Designing a nanobody against YokI

A tyrosine on one of the target's helices marks this site, with two phenylalanines and a tryptophan among its neighbours. The target is the bacterial SPBc2 prophage-derived UPF0720 protein YokI, possibly a single domain of it. All structures and binding outcomes here are computed, not measured.

Target sequence: MKSKDGGKGKTTEPYDVVPYRPSNSPLENHHGVMDVWAKHNVPDYVSRGANTPTIALTQEQHNATKAVYRQWLFDKTGKKVGGKVDWKSVSPKEIQELTEKMFDVANVPRLARQEYYRAFNQYNFRE

Starting nanobody: DVQLQASGGGSVQAGGSLRLSCVASQNIDNFFQTGWYRQVPGSQRERVALIFFGIIEYAGSVEGRFTISRDNAKNSIYLQMNNLKPEDSAVYYCRAQGPSVYWGQGTQVTVSS

Structure prediction before any mutation:
Amino acid sequence: MKSKDGGKGKTTEPYDVVPYRPSNSPLENHHGVMDVWAKHNVPDYVSRGANTPTIALTQEQHNATKAVYRQWLFDKTGKKVGGKVDWKSVSPKEIQELTEKMFDVANVPRLARQEYYRAFNQYNFRE
Amino acid sequence: DVQLQASGGGSVQAGGSLRLSCVASQNIDNFFQTGWYRQVPGSQRERVALIFFGIIEYAGSVEGRFTISRDNAKNSIYLQMNNLKPEDSAVYYCRAQGPSVYWGQGTQVTVSS
């Protein structure tokens, strides 16, 4: 018998700000558009690396954020599918607005949003 | 070709206050990070305070004494420095980052005992 007396360690909960990997819960680690934007706009950014910050969402919440992205893509490119974004032309204000809309549909609390942006800043500017 | 103009440095006695200003030549909404760094000769520049997507971070040595702010209408970033100490003496640089990084020319702060 292999007893685990690891105590009351917390599992990942919705809205936790966590590194992309390892994934150790059924929740989905949402990168959002900040990751792809930073890939094109922040020198030396390592997109989708294990330590990139994410926010944990249910599958339903994550799907809702994707619907927001698809609508924004259509508004920006005029195409429902296959639109190409020139990410270098997307301003920090514009990407923050899109990121906030995605958080809105997932009901992400203000504190969690602040922690996500802090983690994102620390990831980009500690190295 | 973004230009940052820093000003407001000077000499004060310990316990005094100064306010630094940095004016950008273009809309500061174009930058995802703005802030202040400082450098003592012979050392690397160190982060003092920054604003990143509305989140403010301070170096531990200045927290509670310094306040960073932005005025987007004036394309300006400010650093209010209160209760200054001799170890705060340095050249202070504003920094703005979007796709590229831009630095101001620096402004000297000297705090005497």

Numbering runs sequentially along each chain, not by an antibody scheme. At the start, the nanobody's CDR2 lays Phe52, Phe53 and Ile55 against that tyrosine, target Tyr117. Phe32 and Gln33 in CDR1 and Gln97 in CDR3 gather around target Phe125. Each design is made from the best so far, the working design, and compared with it.

1. When phenylalanine 32 is mutated to tyrosine, predicted binding persists about unchanged. The ring still packs against target Trp37, Val42 and Pro92, although both it and the nanobody's Gln97 lose touch with target Phe125. The hydroxyl seems tolerated but finds no hydrogen bond, so the starting sequence stays.

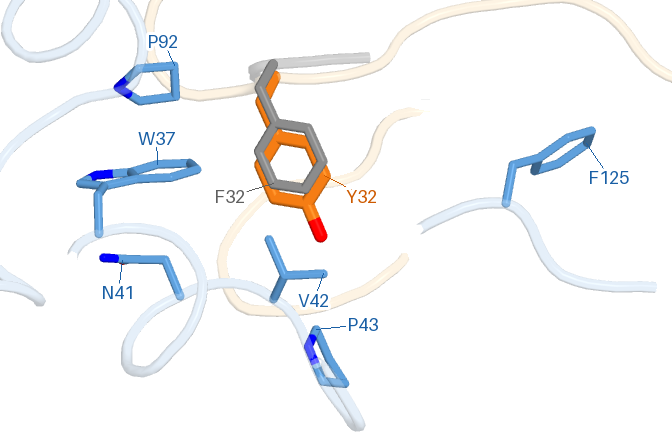
Phenylalanine 32 to tyrosine near target Trp37, Val42, Pro92 and Phe125, with the old side chain gray, the new one orange and target residues blue. These views use one predicted model apiece and draw its polar contacts as dashes; the description keeps to bonds found in a majority of the models.

2. Versus the working design, the glycine 54 to valine variant is predicted to be much the stronger binder. This CDR2 glycine makes no steady contact, whereas valine packs against target Gln96, Glu100 and Tyr117. A small hydrophobic group probably fills vacant space here, outweighing a few contacts lost by the nanobody's Phe32 and Phe53. Val54 is carried forward.

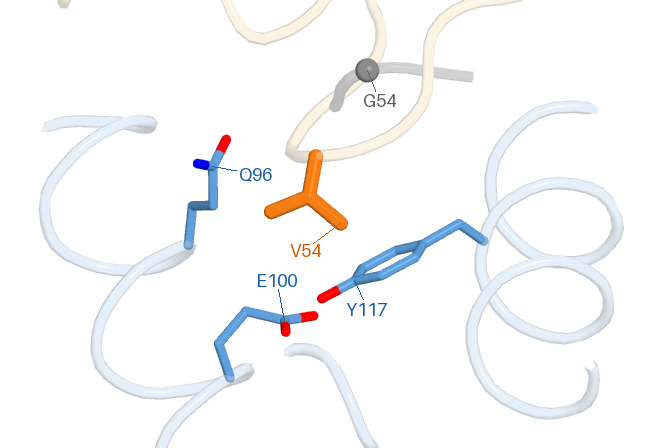
Glycine 54 to valine, with target Gln96, Glu100 and Tyr117.

3. Mutating phenylalanine 53 to histidine greatly weakens the modelled association. Phenylalanine reaches target Val33, Trp37, Ile95, Gln96 and Tyr117; histidine keeps only the last two, and the neighbouring Val54 loses contacts too. The smaller, polar ring is probably a poor match for this largely hydrophobic pocket. Phe53 stays.

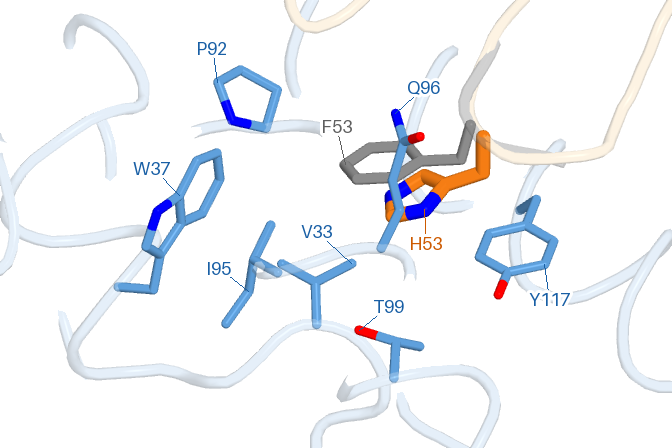
Phenylalanine 53 to histidine, with target Val33, Trp37, Ile95, Gln96 and Tyr117.

4. With glutamine 33 to alanine and glutamine 97 to tryptophan together, predicted binding strength is lower than for the working design. Alanine touches target Phe125 but cannot make glutamine's hydrogen bond to target Asn121, while tryptophan simply inherits the contact with Phe125. The nanobody's Phe32 gains contacts as its Asp29, Phe53 and Val54 lose some. Either mutation could be responsible, and neither is kept.

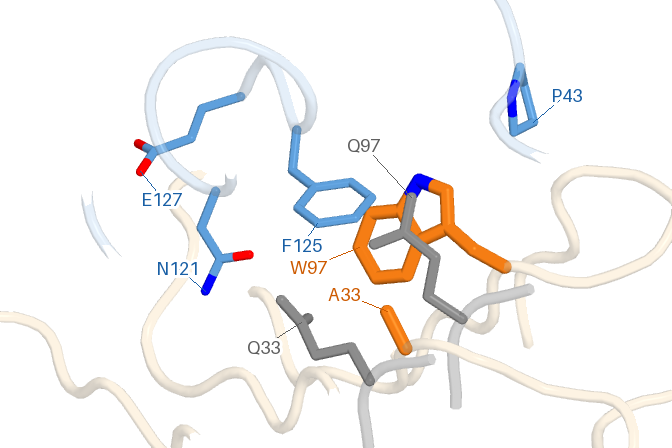
Glutamine 33 to alanine and glutamine 97 to tryptophan, with target Pro43, Asn121 and Phe125.

5. For the variant pairing phenylalanine 32 to leucine with leucine 50 to tryptophan, computed binding strength falls. Leu32 keeps target Pro92 and Phe125 and adds Trp37. In CDR2, Leu50 only grazes target Asn121, and tryptophan there makes no steady contact. These contacts do not explain the decline or assign it to one mutation. Both are dropped.

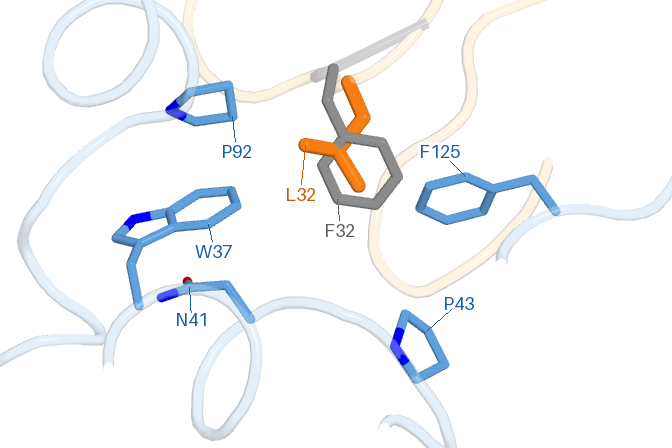
Phenylalanine 32 to leucine, with target Trp37, Pro92 and Phe125.

6. When threonine 34 to leucine and proline 99 to arginine are applied, binding should strengthen. Position 34 in CDR1 has no steady target contact before or after. In CDR3, proline only brushes target Asn41 and Pro43, whereas arginine packs against target Asn41 and Lys88, hydrogen bonding to the former and to the backbone of the latter. The nanobody's Asp29 also gains a backbone hydrogen bond with target Lys93. Arginine is the more obvious contributor, but leucine may act indirectly, and both enter the working design.

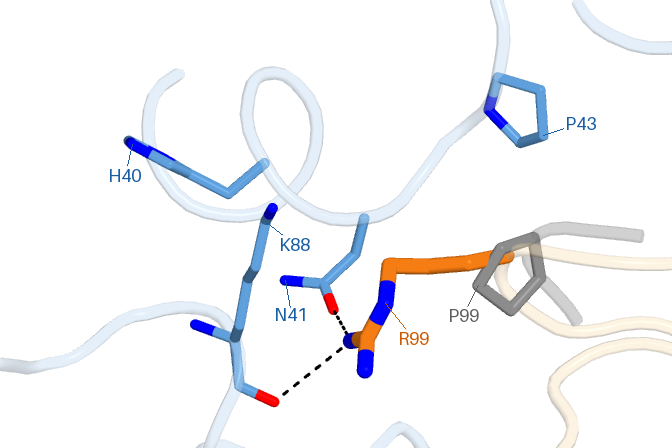
Proline 99 to arginine, with target His40, Asn41, Pro43 and Lys88.

7. Versus the working design, the arginine 99 to lysine variant is probably the weaker binder. Lysine still packs against target Asn41, but loses both hydrogen bonds and all contact with target Lys88. Since the charge is unchanged, the reach and multiple donors of the guanidinium group appear to be what matters. Arg99 stays.

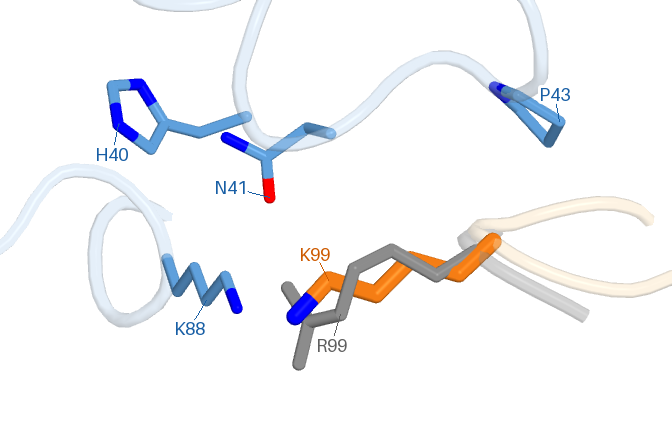
Arginine 99 to lysine, with target Asn41 and Lys88.

8. Combining phenylalanine 32 to tyrosine with phenylalanine 53 to isoleucine sharply weakens the predicted association. Tyr32 again misses target Phe125. Ile53 touches only target Met34 and Gln96, giving up Val33, Trp37, Ile95 and Tyr117, and the nanobody's Phe52 also comes off Tyr117. Tyrosine alone was neutral in design 1, so isoleucine is the likelier cause, though the background has since changed. Neither is kept.

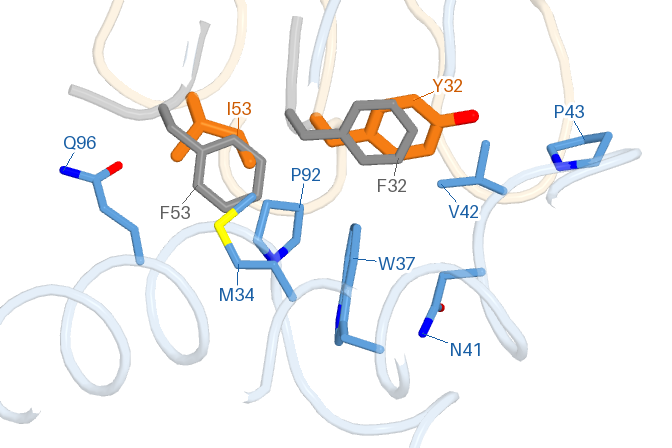
Phenylalanine 32 to tyrosine and phenylalanine 53 to isoleucine, with target Met34, Trp37, Val42, Pro92 and Gln96.

9. Predicted binding for glutamine 97 to phenylalanine is lower than for the working design. The ring packs against target Phe125, as glutamine does, but the nanobody's Gln33, Phe53 and Arg99 lose packing against target Phe125, Trp37 and Asn41, respectively. The extra bulk may unsettle the interface without reaching anything new. Gln97 stays.

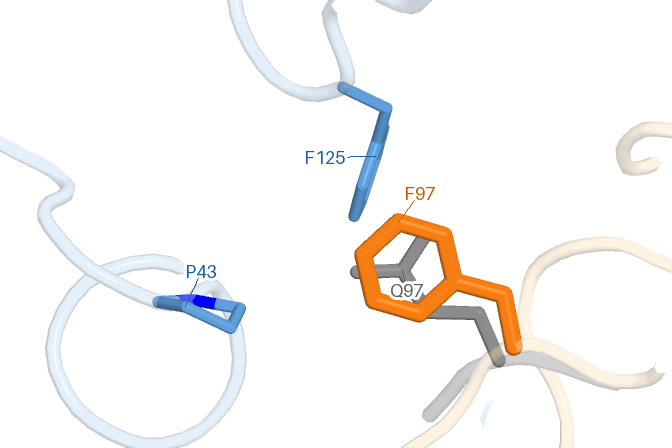
Glutamine 97 to phenylalanine, with target Pro43 and Phe125.

10. For the asparagine 30 to lysine variant, modelled binding strength drops. This CDR1 asparagine lightly touches target Ser91 and Pro92, and lysine only skims Pro92. A hydrogen bond from the nanobody's framework Tyr37 to target Glu127 also disappears. A positive charge near target Lys93 might be unwelcome, but the local contacts explain little. Asn30 stays.

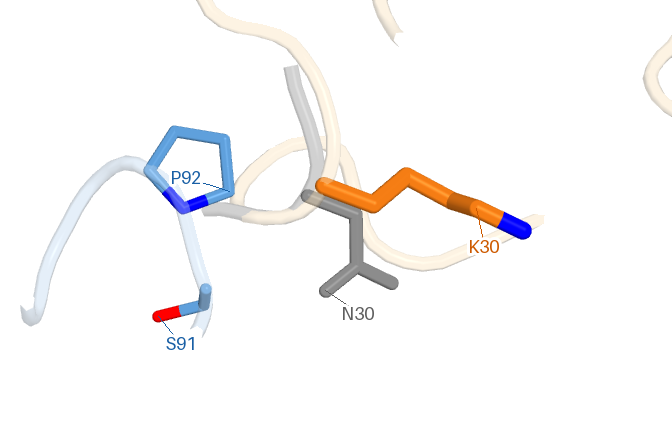
Asparagine 30 to lysine, with target Ser91 and Pro92.

11. When phenylalanine 32 is mutated to tryptophan, binding is expected to weaken. The indole keeps target Trp37, Val42, Pro92 and Phe125 and adds Asn41, while the nanobody's framework Arg47 loses its packing against target Glu127. The larger ring may shift the nanobody's seating, so touching more residues need not mean a better fit. Phe32 stays.

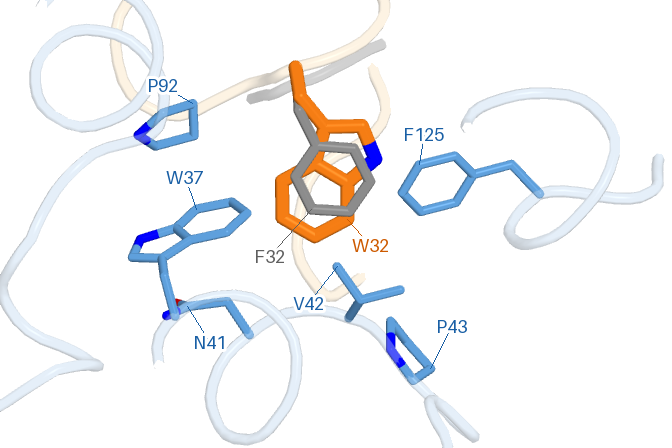
Phenylalanine 32 to tryptophan, with target Trp37, Asn41, Val42, Pro92 and Phe125.

12. Versus the working design, the isoleucine 55 to leucine variant is probably the stronger binder. Both isomers pack against target Gln114, Tyr117 and Arg118, so the contacts do not account for the gain. Moving the branch one carbon farther from the backbone may let the side chain lie more comfortably along this helix. Leu55 is carried forward.

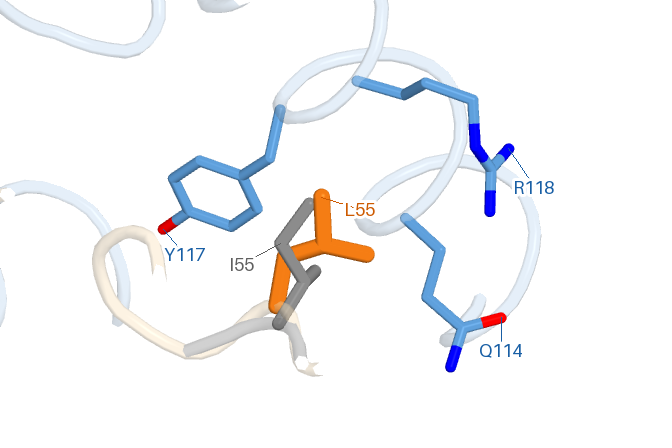
Isoleucine 55 to leucine, with target Gln114, Tyr117 and Arg118.

13. Mutating phenylalanine 52 to serine weakens the computed association. The ring spans target Tyr117, Phe120, Asn121 and Phe125, whereas serine offers only a hydrogen bond to Asn121, and the nanobody's Gln33 loses its own bond to that residue. One polar contact apparently cannot replace packing against an aromatic cluster. Phe52 stays.

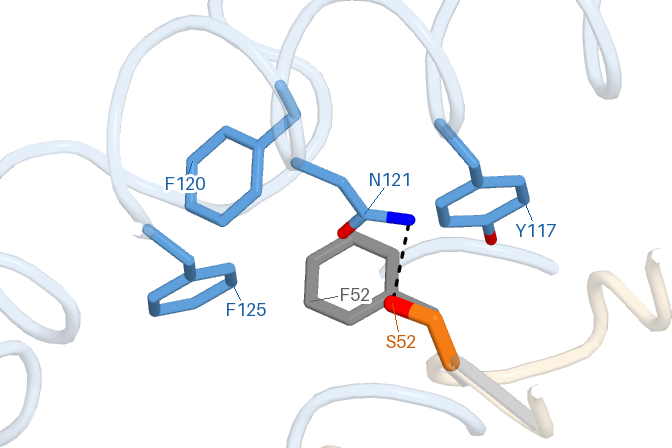
Phenylalanine 52 to serine, with target Tyr117, Phe120, Asn121 and Phe125.

14. Predicted binding for glutamine 97 to valine is about level with the working design. Valine keeps target Phe125 and adds Pro43, while the nanobody's Phe53 loses target Pro92. Set beside design 9, this suggests that the position accepts a modest side chain, polar or not, more readily than a ring. With no clear gain, Gln97 stays.

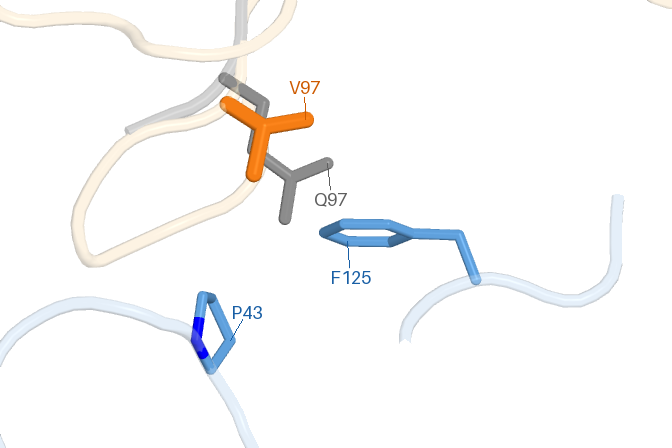
Glutamine 97 to valine, with target Pro43 and Phe125.

15. For the valine 54 to phenylalanine variant, predicted binding strength falls. The ring keeps target Gln96 and Glu100 but loses Tyr117, and the adjacent Phe53 comes away from target Trp37 and Pro92. The space that glycine leaves empty seems to fit valine better than an aromatic ring. Val54 stays.

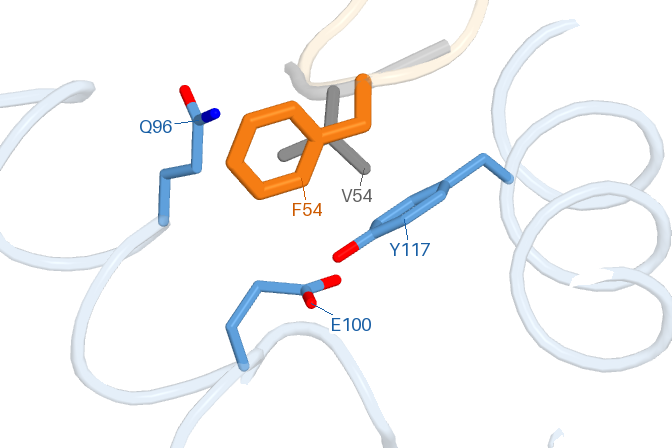
Valine 54 to phenylalanine, with target Gln96, Glu100 and Tyr117.

16. When aspartate 29 to asparagine and phenylalanine 53 to isoleucine are applied, binding should weaken greatly. Asn29 keeps the packing and backbone hydrogen bond with target Lys93 but, being neutral, forfeits the salt bridge. Ile53 holds only target Gln96 and Tyr117, losing Val33, Trp37, Pro92 and Ile95. The two effects cannot be separated, although every design that replaces Phe53 does far worse in the predictions. Neither mutation is kept.

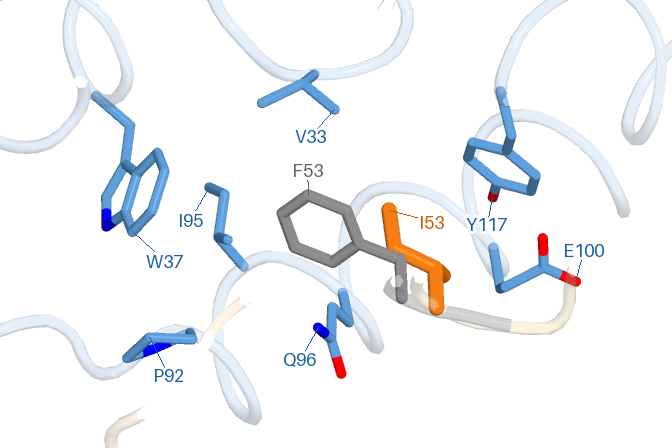
Phenylalanine 53 to isoleucine, with target Val33, Trp37, Pro92, Ile95, Gln96 and Tyr117.

The best overall is design 12, which carries threonine 34 to leucine, glycine 54 to valine, isoleucine 55 to leucine and proline 99 to arginine. It is predicted to bind far better than the start, and its interface is modelled with confidence.

Final nanobody: DVQLQASGGGSVQAGGSLRLSCVASQNIDNFFQLGWYRQVPGSQRERVALIFFVLIEYAGSVEGRFTISRDNAKNSIYLQMNNLKPEDSAVYYCRAQGRSVYWGQGTQVTVSS

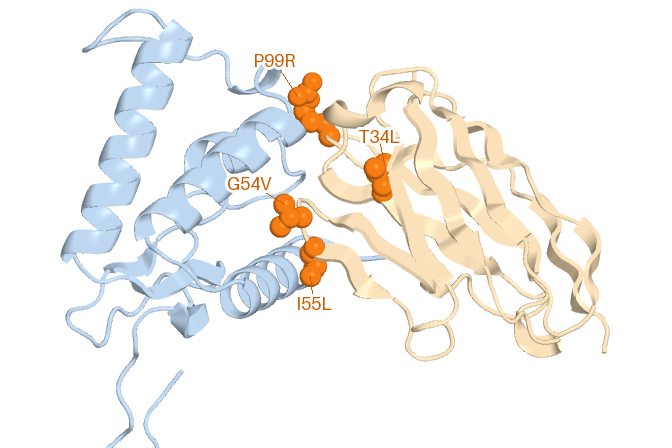
The final complex, with the target pale blue, the nanobody pale orange and the side chains that differ from the start as orange spheres.

For this target, the predictions favor a hydrophobic CDR2 fitted around target Tyr117. That means phenylalanine at 52 for the aromatic cluster, phenylalanine at 53 for the pocket by target Trp37 and Ile95, a compact valine at 54 and leucine at 55. In CDR1 they favor phenylalanine at 32, with tyrosine tolerated in the starting background. In CDR3 they favor glutamine or valine at 97, and arginine at 99 to hydrogen bond with target Asn41 and the Lys88 backbone.

Polar contacts complete the modelled interface, though none of the following is tested alone. The nanobody's Gln33 hydrogen bonds to target Asn121, and its Asp29, Arg47 and Glu57 form salt bridges with target Lys93, Glu127 and Arg118, respectively. The predictions argue against giving up the phenyl ring at nanobody position 52 or 53, against tryptophan at 32, against bulky rings at 54 or 97, and against lysine at 30 or 99.